# Reshaping a minibinder against an Erysipelothrix DUF3196 family protein

A protein surface that mixes greasy side chains with charged ones poses a chemical problem: a binder must cover the former without stranding the latter away from water. This mostly helical site on a DUF3196 family protein from Erysipelothrix set that problem for a 69-residue minibinder.

Target sequence: MDNYYETCLTSIQMLIEERNEVKALELLDQELSMPYVPEPYFSNFKALRDTLRLDNAPNAKYFDDMDQISDALLGNDNLKHKALISLERMNLRAVIDDLQSILMDKRIDDWLKKQIVFYLMDQSIDATLTIHLKSGIHELDILKLENPIGSKVYLNCLDDLVSTLESDNPSLLMLCIAELDQQVLEYFPQHFDSIASNDVLKRVKGYLDRG

Starting binder: SRFRKNLKKFRKFIFLLLFGPPISREDLRDLYEQLRDVFDDDDGPEFPESADEFVEMLLRFVDARRRER

Computed backbone of the complex, before any changes:
């Protein structure tokens, strides 16, 4: 009795562990469409499907139209993230003119534009683009850009923070890493000459005291 | 160190907190516990045993950063 539904549940869980969530969702939808699924299996299948749908969203299909992506970048936070995921999987060489328009659109948040630039860098796009940030307008030669997370200046500061805090206050270390990341991302495309780990630490302590 | 091996997962977590929909204290606690359980191995960051204290620190950090954007 338990063999069919237990086997099905095990198969779905293995697919999830293998990161084949599309196939797992297909099997879950198939089982839940049956005229009768006994408890506790109905509840288990529904919970797994609801979790996987949340991870993939009810609108889980990617946008493949740049007009949809442009609209989503101006939407709520879920739509903004779905737009980014859609762009990450695209051949960005094919849509450079659309991306140039997006990067200059003052209505689009800086963090979205910077993530798009990081995708362009990841694909080694040979282009010079202009970006409109709150800090001003910048010309970006994509092939010459360096990801600030992983730069020498960043890593030196990270090493100092780890050496100081890893044993004594790992919670504070985690927040300092988050703060360091945000500082270098906010300054991008500009580069720090140096970052003092103590300045990062003081900044985080200030946030915690203001709370 | 463990922090270096799992920094990518941590960065994704922070990215979602900073740029995703606002999160309640209770939802953040539940999410943190789920992520801690998934990432809690010998190679993961060492997290405080009390989720309440760390969640409070995260909320103050996230709130401060969201206000500065």
């Amino acid at each position: 009795m338990d063999n069919y539904y237990e086997t099905c549940l095990t198969s779905i869980q293995m697919l999830i562990e293998e990161r084949n969530e599309v196939k797992a969702l297909e099997l879950l939808d198939q089982e839940l469409s049956m005229p009768y699924v006994p408890e506790p299996y109905f509840s288990n299948f529904k919970a797994l499907r609801d979790t996987l749908r949340l991870d993939n969203a009810p609108n889980a299909k990617y946008f493949d139209d740049m007009d949809q992506i442009s609209d989503a970048l101006l939407g709520n936070d879920n739509l903004k993230h779905k737009a980014l995921i859609s762009l990450e999987r695209m051949n960005l060489r094919a849509v450079i003119d659309d991306l140039q328009s997006i990067l200059m659109d003052k209505r689009i948040d800086d963090w979205l534009k910077k993530q798009i630039v990081f995708y362009l860098m990841d694909q080694s796009i040979d282009a010079t683009l202009t970006i409109h940030l709150k800090s001003g307008i910048h010309e970006l030669d994509i092939l010459k850009l360096e990801n600030p997370i992983g730069s020498k200046v960043y890593l030196n500061c990270l090493d100092d923070l780890v050496s100081t805090l890893e044993s004594d206050n790992p919670s504070l270390l985690m927040l300092c890493i988050a703060e360091l990341d945000q500082q270098v991302l906010e300054y991008f495309p500009q580069h720090f000459d140096s970052i003092a780990s103590n300045d990062v630490l003081k900044r985080v302590k200030g946030y915690l005291d203001r709370g | 160190s463990r922090f270096r091996k799992n920094l990518k997962k941590f960065r994704k977590f922070i990215f979602l907190l900073l740029f995703g929909p606002p999160i309640s204290r209770e939802d953040l606690r539940d999410l943190y516990e789920q992520l801690r359980d998934v990432f809690d191995d010998d190679d993961g960051p060492e997290f405080p045993e009390s989720a309440d204290e760390f969640v409070e620190m995260l909320l103050r950090f996230v709130d401060a950063r969201r206000r500065e954007r």

All structures and binding outcomes described here were computed rather than measured. Each trial made substitutions in the best design so far, called the reference, and was compared with it.

## Trial 1: phenylalanine 19 to methionine, glutamate 49 to threonine

These substitutions were predicted to strongly disfavor binding. The binder's Phe19 had rested against target Trp111 and made a backbone hydrogen bond to target His81. Met19 kept only the Trp111 contact, and in the shifted pose binder Phe15 also left His81. Position 49 made no steady contact before or after. Loosening around His81 may have mattered, although neither substitution was tested alone. The starting design remained the reference.

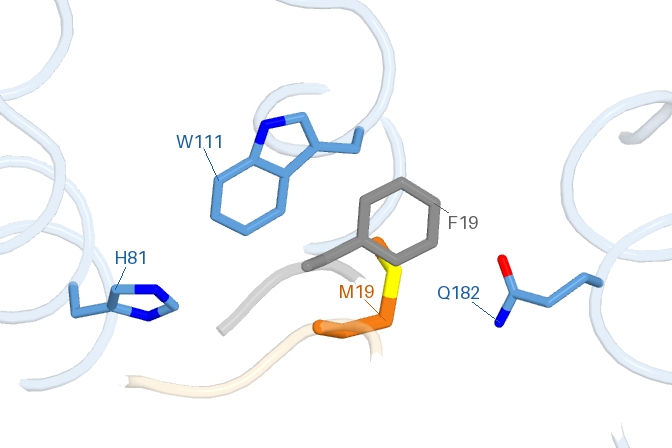
Phenylalanine 19 to methionine, with the old side chain gray, the new one orange, and target His81, Trp111 and Gln182 blue. The close-ups each come from a single predicted structure, whose polar contacts are dashed; the description keeps to bonds found in a majority of the models.

## Trial 2: arginine 11 to leucine, phenylalanine 15 to tyrosine, methionine 57 to valine

In the modelled complex, this variant was sharply affinity-reducing, and it could not be placed reliably on the target. The binder's Arg11 had formed a salt bridge with target Asp181 and a hydrogen bond with target Tyr154. A leucine side chain can do neither, which is one plausible cause, but the packing at binder positions 15 and 57 may also have suffered.

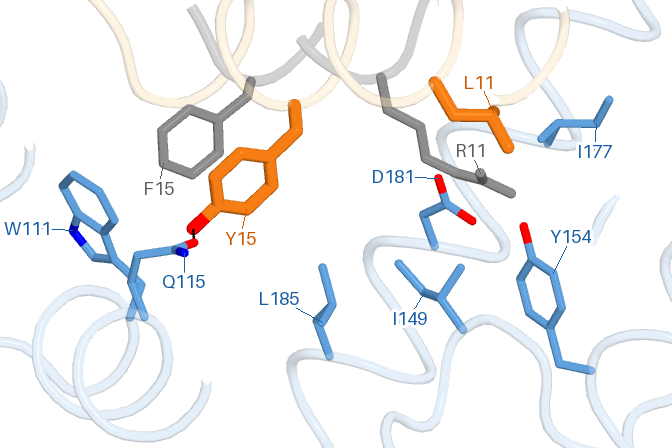
Arginine 11 to leucine and phenylalanine 15 to tyrosine, with target residues including Trp111, Tyr154 and Asp181.

## Trial 3: phenylalanine 15 to methionine, proline 21 to asparagine, methionine 57 to aspartate

The predicted binding outlook was negative. Binder positions 15 and 21 traded their packing against target His81, Trp111 and Asp77 for glancing contacts. Met57 had lain against target Ser171, Leu175 and Leu208, whereas Asp57 reached only Leu208. A short, charged side chain probably suited those leucines poorly.

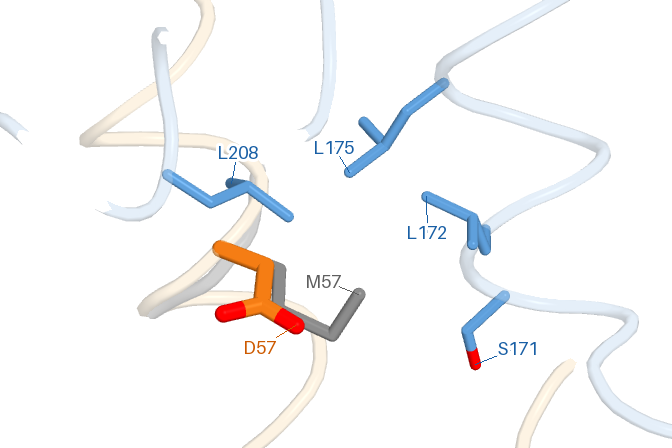
Methionine 57 to aspartate, with target Ser171, Leu175 and Leu208.

## Trial 4: phenylalanine 10 to glutamine, phenylalanine 19 to methionine

This pair was predicted to hurt binding badly. The binder's Phe10 had covered target Met174 and Ala178, but polar Gln10 met only Met174, presumably leaving a hydrophobic patch less well buried. As in trial 1, the pose moved, and binder positions 15 and 19 lost their hold on target His81.

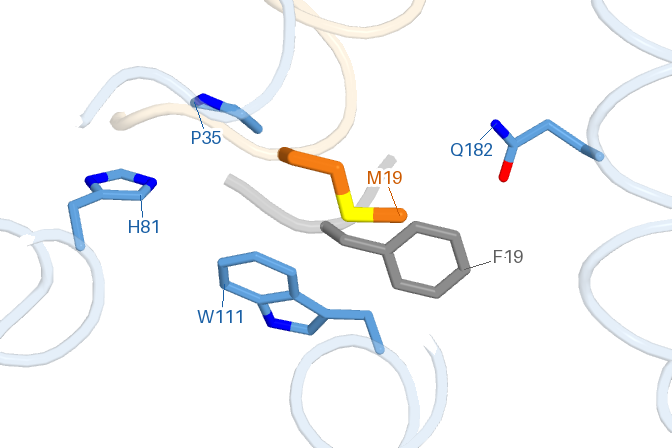
Phenylalanine 19 to methionine, with target Pro35, His81, Trp111 and Gln182.

## Trial 5: phenylalanine 10 to valine, phenylalanine 61 to leucine

Together these heavily disfavored predicted binding, and no trustworthy pose emerged. In the reference, both binder rings touched target Ala178, with Phe61 also meeting target Leu175, Glu179 and Tyr207. Valine and leucine are hydrophobic too, but were perhaps too small to fill that space.

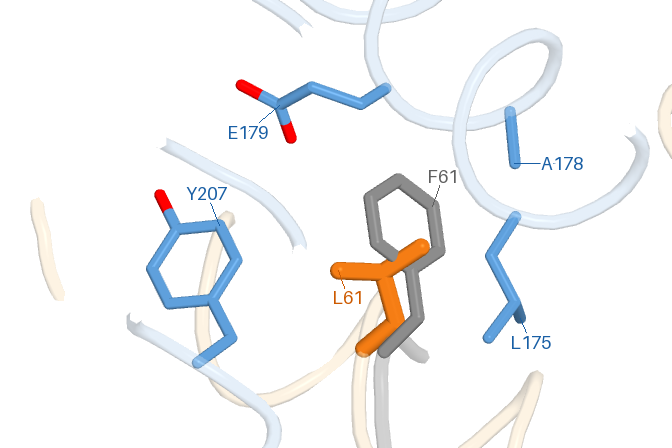
Phenylalanine 61 to leucine, with target Leu175, Ala178, Glu179 and Tyr207.

## Trial 6: isoleucine 14 to leucine, leucine 58 to asparagine, alanine 64 to leucine

This variant was computed to reduce affinity greatly, and its placement was too uncertain for new contacts to be read. The binder's Ile14 had sat against target Ala178, and Ala64 against target Tyr207, so altered shapes may have fitted poorly. Leu58 had only grazed target Leu175, though asparagine there could have unsettled the binder's own helix.

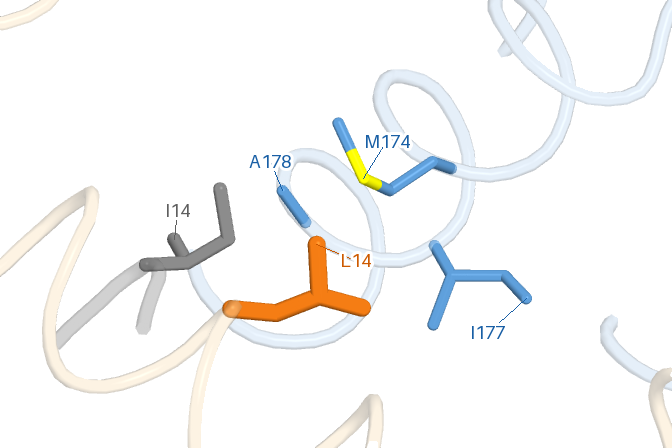
Isoleucine 14 to leucine, with target Met174, Ile177 and Ala178.

## Trial 7: leucine 18 to lysine, phenylalanine 61 to leucine

The computed outlook for binding was very negative, with no dependable model of the complex. The binder's Leu18 had leaned on target Gln182. Lysine may have brought a charge into a partly buried spot, and losing the Phe61 ring was again a possible cause.

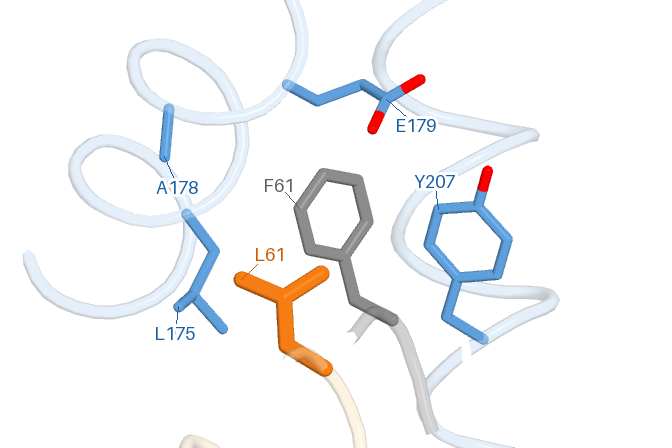
Phenylalanine 61 to leucine, beside target Leu175, Ala178, Glu179 and Tyr207.

## Trial 8: phenylalanine 10 to valine, leucine 16 to tyrosine, glutamate 68 to tyrosine

These substitutions were expected to hurt binding severely. The binder's Glu68 had paired with target Arg203 and hydrogen-bonded to target Tyr207. Neutral Tyr68 exchanged these for a hydrogen bond to target Arg210, probably a poor trade. Val10 fell short of target Ala178, and Tyr16 brushed target Pro35 instead of His81. The pose shifted, breaking the backbone hydrogen bond between binder Phe19 and target His81.

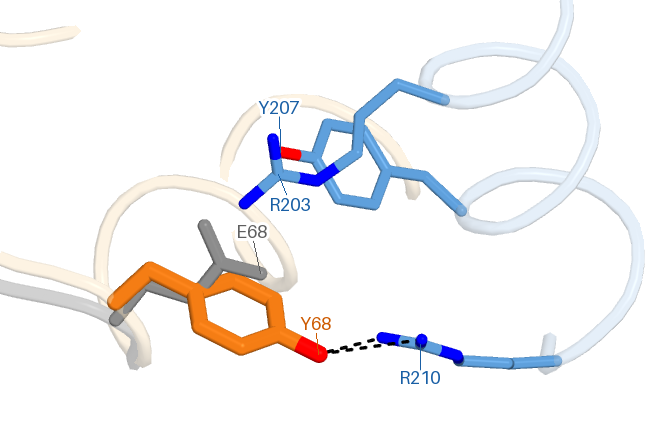
Glutamate 68 to tyrosine, with target Arg203, Tyr207 and Arg210.

## Trial 9: arginine 60 to alanine, phenylalanine 61 to leucine

These neighboring substitutions strongly disfavored modelled binding and left the pose unresolved. The binder's Arg60 had hydrogen-bonded to the backbone of target Leu208, which alanine's side chain cannot do. Every variant carrying Leu61 had fared very poorly, suggesting that the ring mattered, although it was never replaced alone.

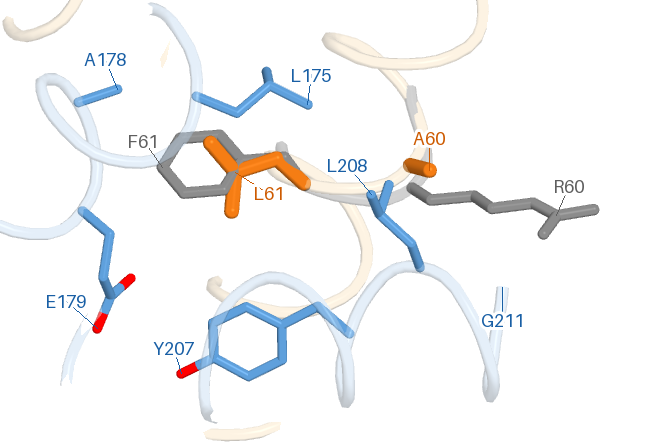
Arginine 60 to alanine and phenylalanine 61 to leucine, with target residues including Leu175, Tyr207 and Leu208.

## Trial 10: leucine 18 to tyrosine, glycine 20 to glutamate

For the binder on its target, this was predicted to be a strongly affinity-reducing change. Tyr18 kept target Gln182 and added Ala178, while Glu20 lost glycine's light touch on target Asp77 and His81. The binder moved, gaining contacts that included a salt bridge from its Arg69 to target Glu186. However, its Phe10 left Ala178, and its Phe15 and Phe19 left His81. Tyrosine's bulk, or repulsion between Glu20 and Asp77, may have forced the move.

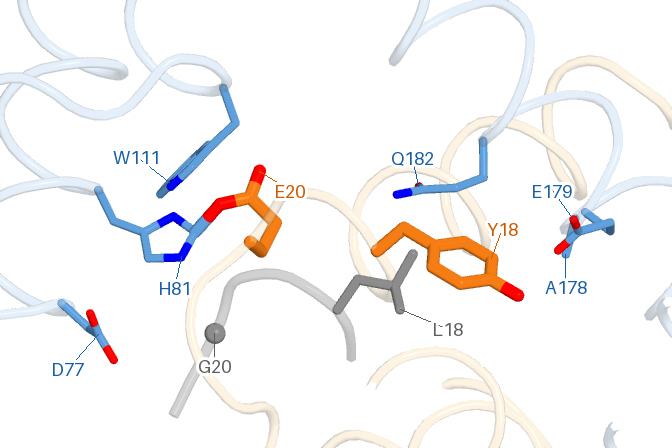
Leucine 18 to tyrosine and glycine 20 to glutamate, with target residues including Asp77, His81, Ala178 and Gln182.

## Trial 11: leucine 7 to tyrosine, leucine 18 to tyrosine, leucine 58 to isoleucine

The predicted outlook was very poor, and no convincing pose was found. The binder's Leu7 and Leu18 had fitted against target Ile177 and Gln182, respectively. Large rings on that face of the first helix may have crowded the interface, while the role of Ile58 remained unclear.

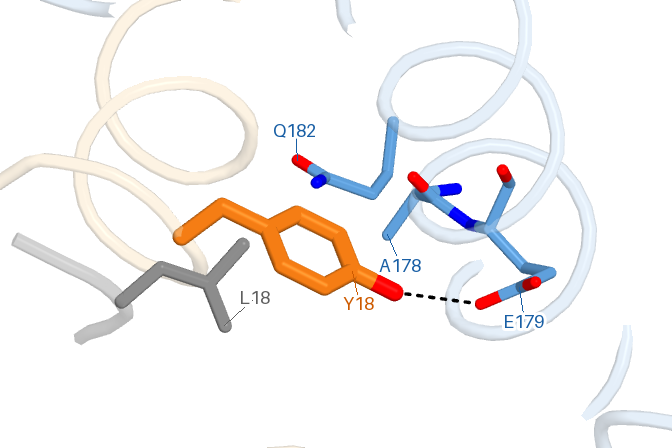
Leucine 18 to tyrosine, with target Ala178, Glu179 and Gln182.

## Trial 12: phenylalanine 19 to tryptophan, proline 48 to asparagine, phenylalanine 54 to serine

This set left predicted binding about the same and was not carried forward. The binder's Trp19 preserved both the backbone hydrogen bond to target His81 and the contact with Trp111. Pro48 and Phe54 had pressed against target Ser171, and Phe54 against Met174, but their replacements only skimmed the surface. Binder Tyr32 now met Met174, perhaps compensating.

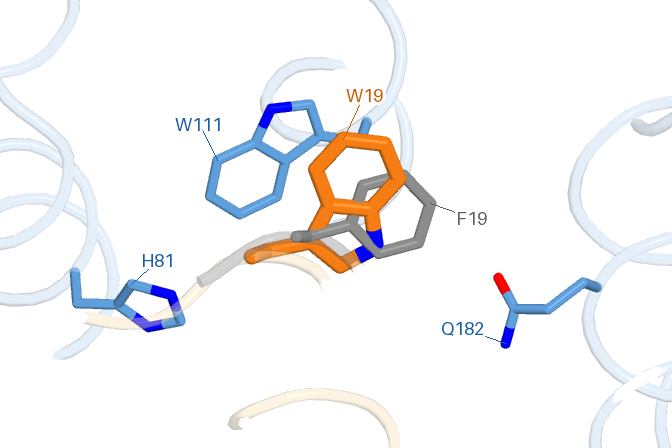
Phenylalanine 19 to tryptophan, with target His81, Trp111 and Gln182.

## Trial 13: phenylalanine 3 to methionine, proline 21 to isoleucine, phenylalanine 39 to tyrosine

These substitutions were predicted to favor binding, and the variant became the reference. The binder's Phe39 had made no steady contact, but Tyr39 lay against target Glu166 and hydrogen-bonded to it, as a hydroxyl readily does with a carboxylate. Met3 only grazed Glu166, where Phe3 had covered it and target Leu173, so it possibly made room for the tyrosine. Position 21 switched from target Asp77 to His81.

The pose shifted, bringing binder Phe19 against target His81 and Leu84, and binder Pro45 against target Ser167. Phe19's backbone hydrogen bond disappeared, as did the packing of binder Phe15 with His81 and of binder Arg11 with target Asp181. Those contacts were evidently dispensable in this arrangement, and the credit belonged to the three substitutions jointly.

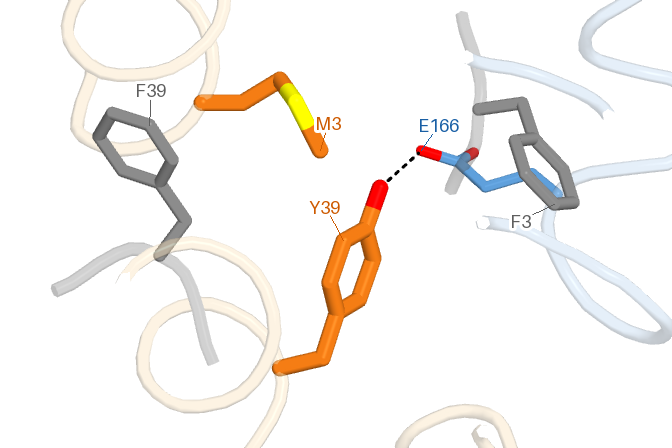
Phenylalanine 3 to methionine and phenylalanine 39 to tyrosine near target Glu166, with the old binder laid onto the new pose.

## Trial 14: phenylalanine 19 to methionine, proline 48 to threonine

In the modelled complex this variant was affinity-enhancing, and it became the reference. The binder's Phe19 had touched target His81, Leu84, Trp111 and Leu112, while Met19 kept just His81 and Trp111. Position 48 had no steady partner before or after, so these contacts did not explain the gain. Met19 had appeared in much poorer variants in trials 1 and 4. Its companions differed here, and with binder Ile21 now against His81, the ring may have been less necessary.

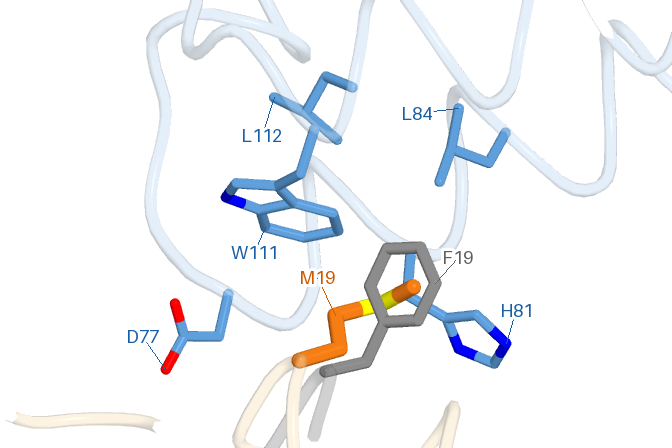
Phenylalanine 19 to methionine, with target His81, Leu84, Trp111 and Leu112.

## Trial 15: aspartate 43 to phenylalanine, phenylalanine 54 to tyrosine, methionine 57 to glutamate

The computed binding outlook was strongly negative. Binder position 43, previously free, settled against target Glu166 and Ser167, while binder Ser1 and Met3 lost their hydrogen bonds to Glu166. Tyr54 gave up target Met174, and Glu57 gave up target Leu175 while forming a salt bridge with Arg210. The new ion pair apparently could not repay the lost packing and hydrogen bonds.

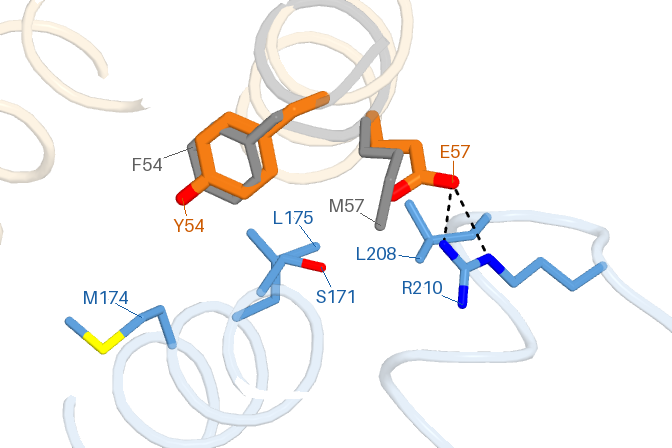
Methionine 57 to glutamate and phenylalanine 54 to tyrosine, with target residues including Met174, Leu175 and Arg210.

## Trial 16: lysine 9 to phenylalanine, proline 45 to leucine, glutamate 49 to threonine

This combination was predicted to hurt binding. Binder position 9 still made no steady contact, and Thr49 kept the hydrogen bond to target Ser171 while adding some packing. Pro45 had rested on target Ser167 and Pro170, whereas Leu45 met Ser167 and Glu166. Binder Ser1 and Met3 again lost their hydrogen bonds to Glu166, possibly displaced by the leucine.

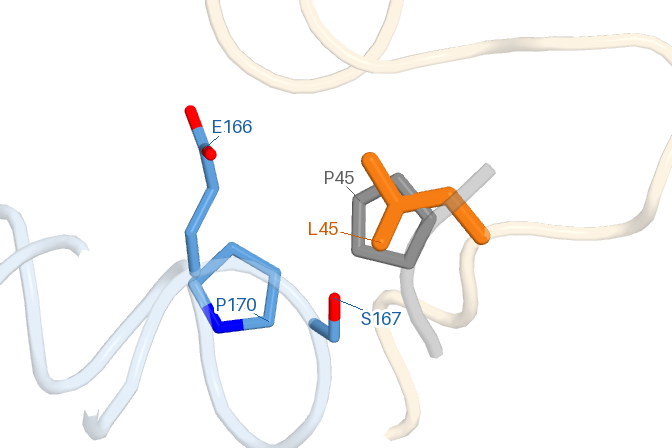
Proline 45 to leucine, with target Glu166, Ser167 and Pro170.

## Trial 17: isoleucine 14 to valine, aspartate 43 to phenylalanine

These substitutions disfavored predicted binding. The binder's Val14 still touched target Ala178, and Phe43 gained a contact with target Glu166. Binder Tyr39 and Glu46 reached target Pro170, but Met3 left it, and the hydrogen bonds from Ser1 and Met3 vanished once more. The repetition suggested that bulk in this loop competed with the binder's amino terminus.

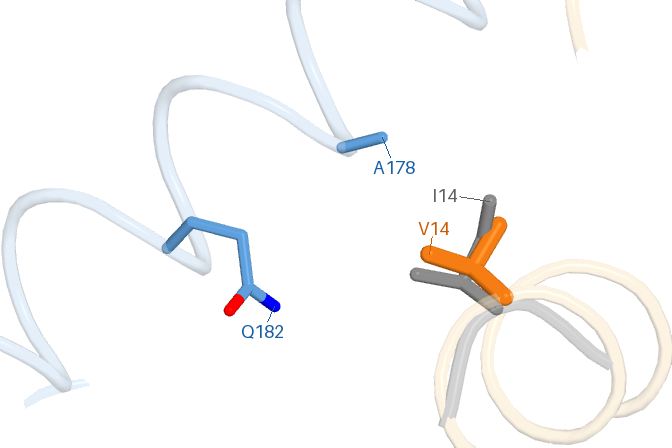
Isoleucine 14 to valine, with target Ala178 and Gln182.

## Trial 18: phenylalanine 10 to tryptophan, phenylalanine 54 to lysine, alanine 64 to arginine

This variant was modelled as greatly reducing affinity. The binder's Trp10 hydrogen-bonded to the backbone of target Met174 but swapped Ala178 for Leu175, while Lys54 lost Met174. Arg64 stayed against target Tyr207 and added hydrogen bonds to its backbone and that of Arg210. Elsewhere, binder Met3, Arg4 and Tyr32 lost target Pro170, Leu158 and Ser171, respectively. A disturbed fit probably outweighed the new bonds.

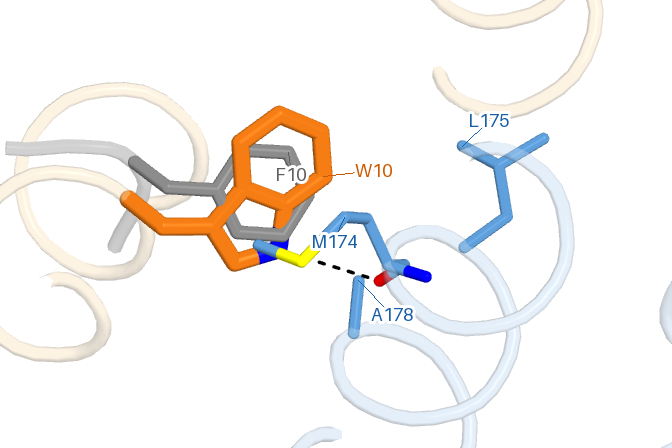
Phenylalanine 10 to tryptophan near target Met174, Leu175 and Ala178, with the old binder laid onto the new pose.

## The final design

The best design came from trial 14 and was predicted to bind far better than the start, with a confidently modelled interface. It carried phenylalanine 3 to methionine, phenylalanine 19 to methionine, proline 21 to isoleucine, phenylalanine 39 to tyrosine and proline 48 to threonine.

Final binder: SRMRKNLKKFRKFIFLLLMGIPISREDLRDLYEQLRDVYDDDDGPEFTESADEFVEMLLRFVDARRRER

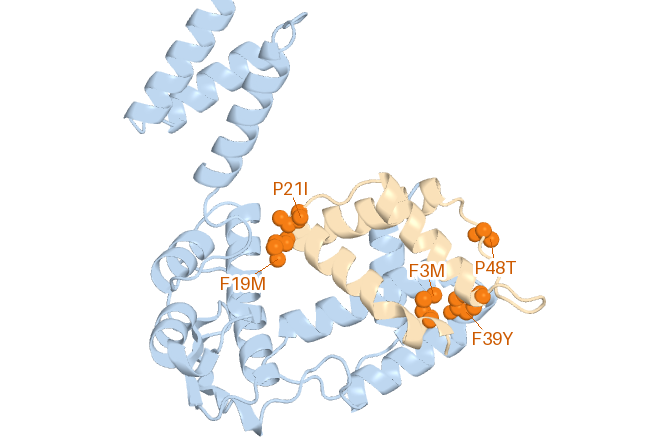
The final complex, with the target pale blue, the binder pale orange, and side chains that differ from the start as orange spheres.

## What this target wants from a binder

Because substitutions always came in groups, preferences at single positions are inferences. The predictions favored a closely fitted hydrophobic center, with binder Leu7, Phe10, Ile14, Leu18 and Phe61 along the target helix from Met174 to Gln182, and Met57 against target Leu175 and Leu208. Around it they favored complementary charges: binder Arg4 with target Asp159, Arg11 with Asp181, Arg65 with Glu179 and Glu186, and Glu68 with Arg203.

At the edges, the favored design offered target Glu166 hydrogen bonds from Ser1, Met3 and Tyr39, and covered target His81 with nonpolar Ile21 and Met19. That methionine was favored only in the shifted pose of trial 13.

The predictions argued against shrinking the rings at binder positions 10 and 61, enlarging positions 10, 18 or 64, placing an acid at 57, removing the charges at 11 and 68, and crowding target Glu166 with bulky side chains at binder positions 43 or 45.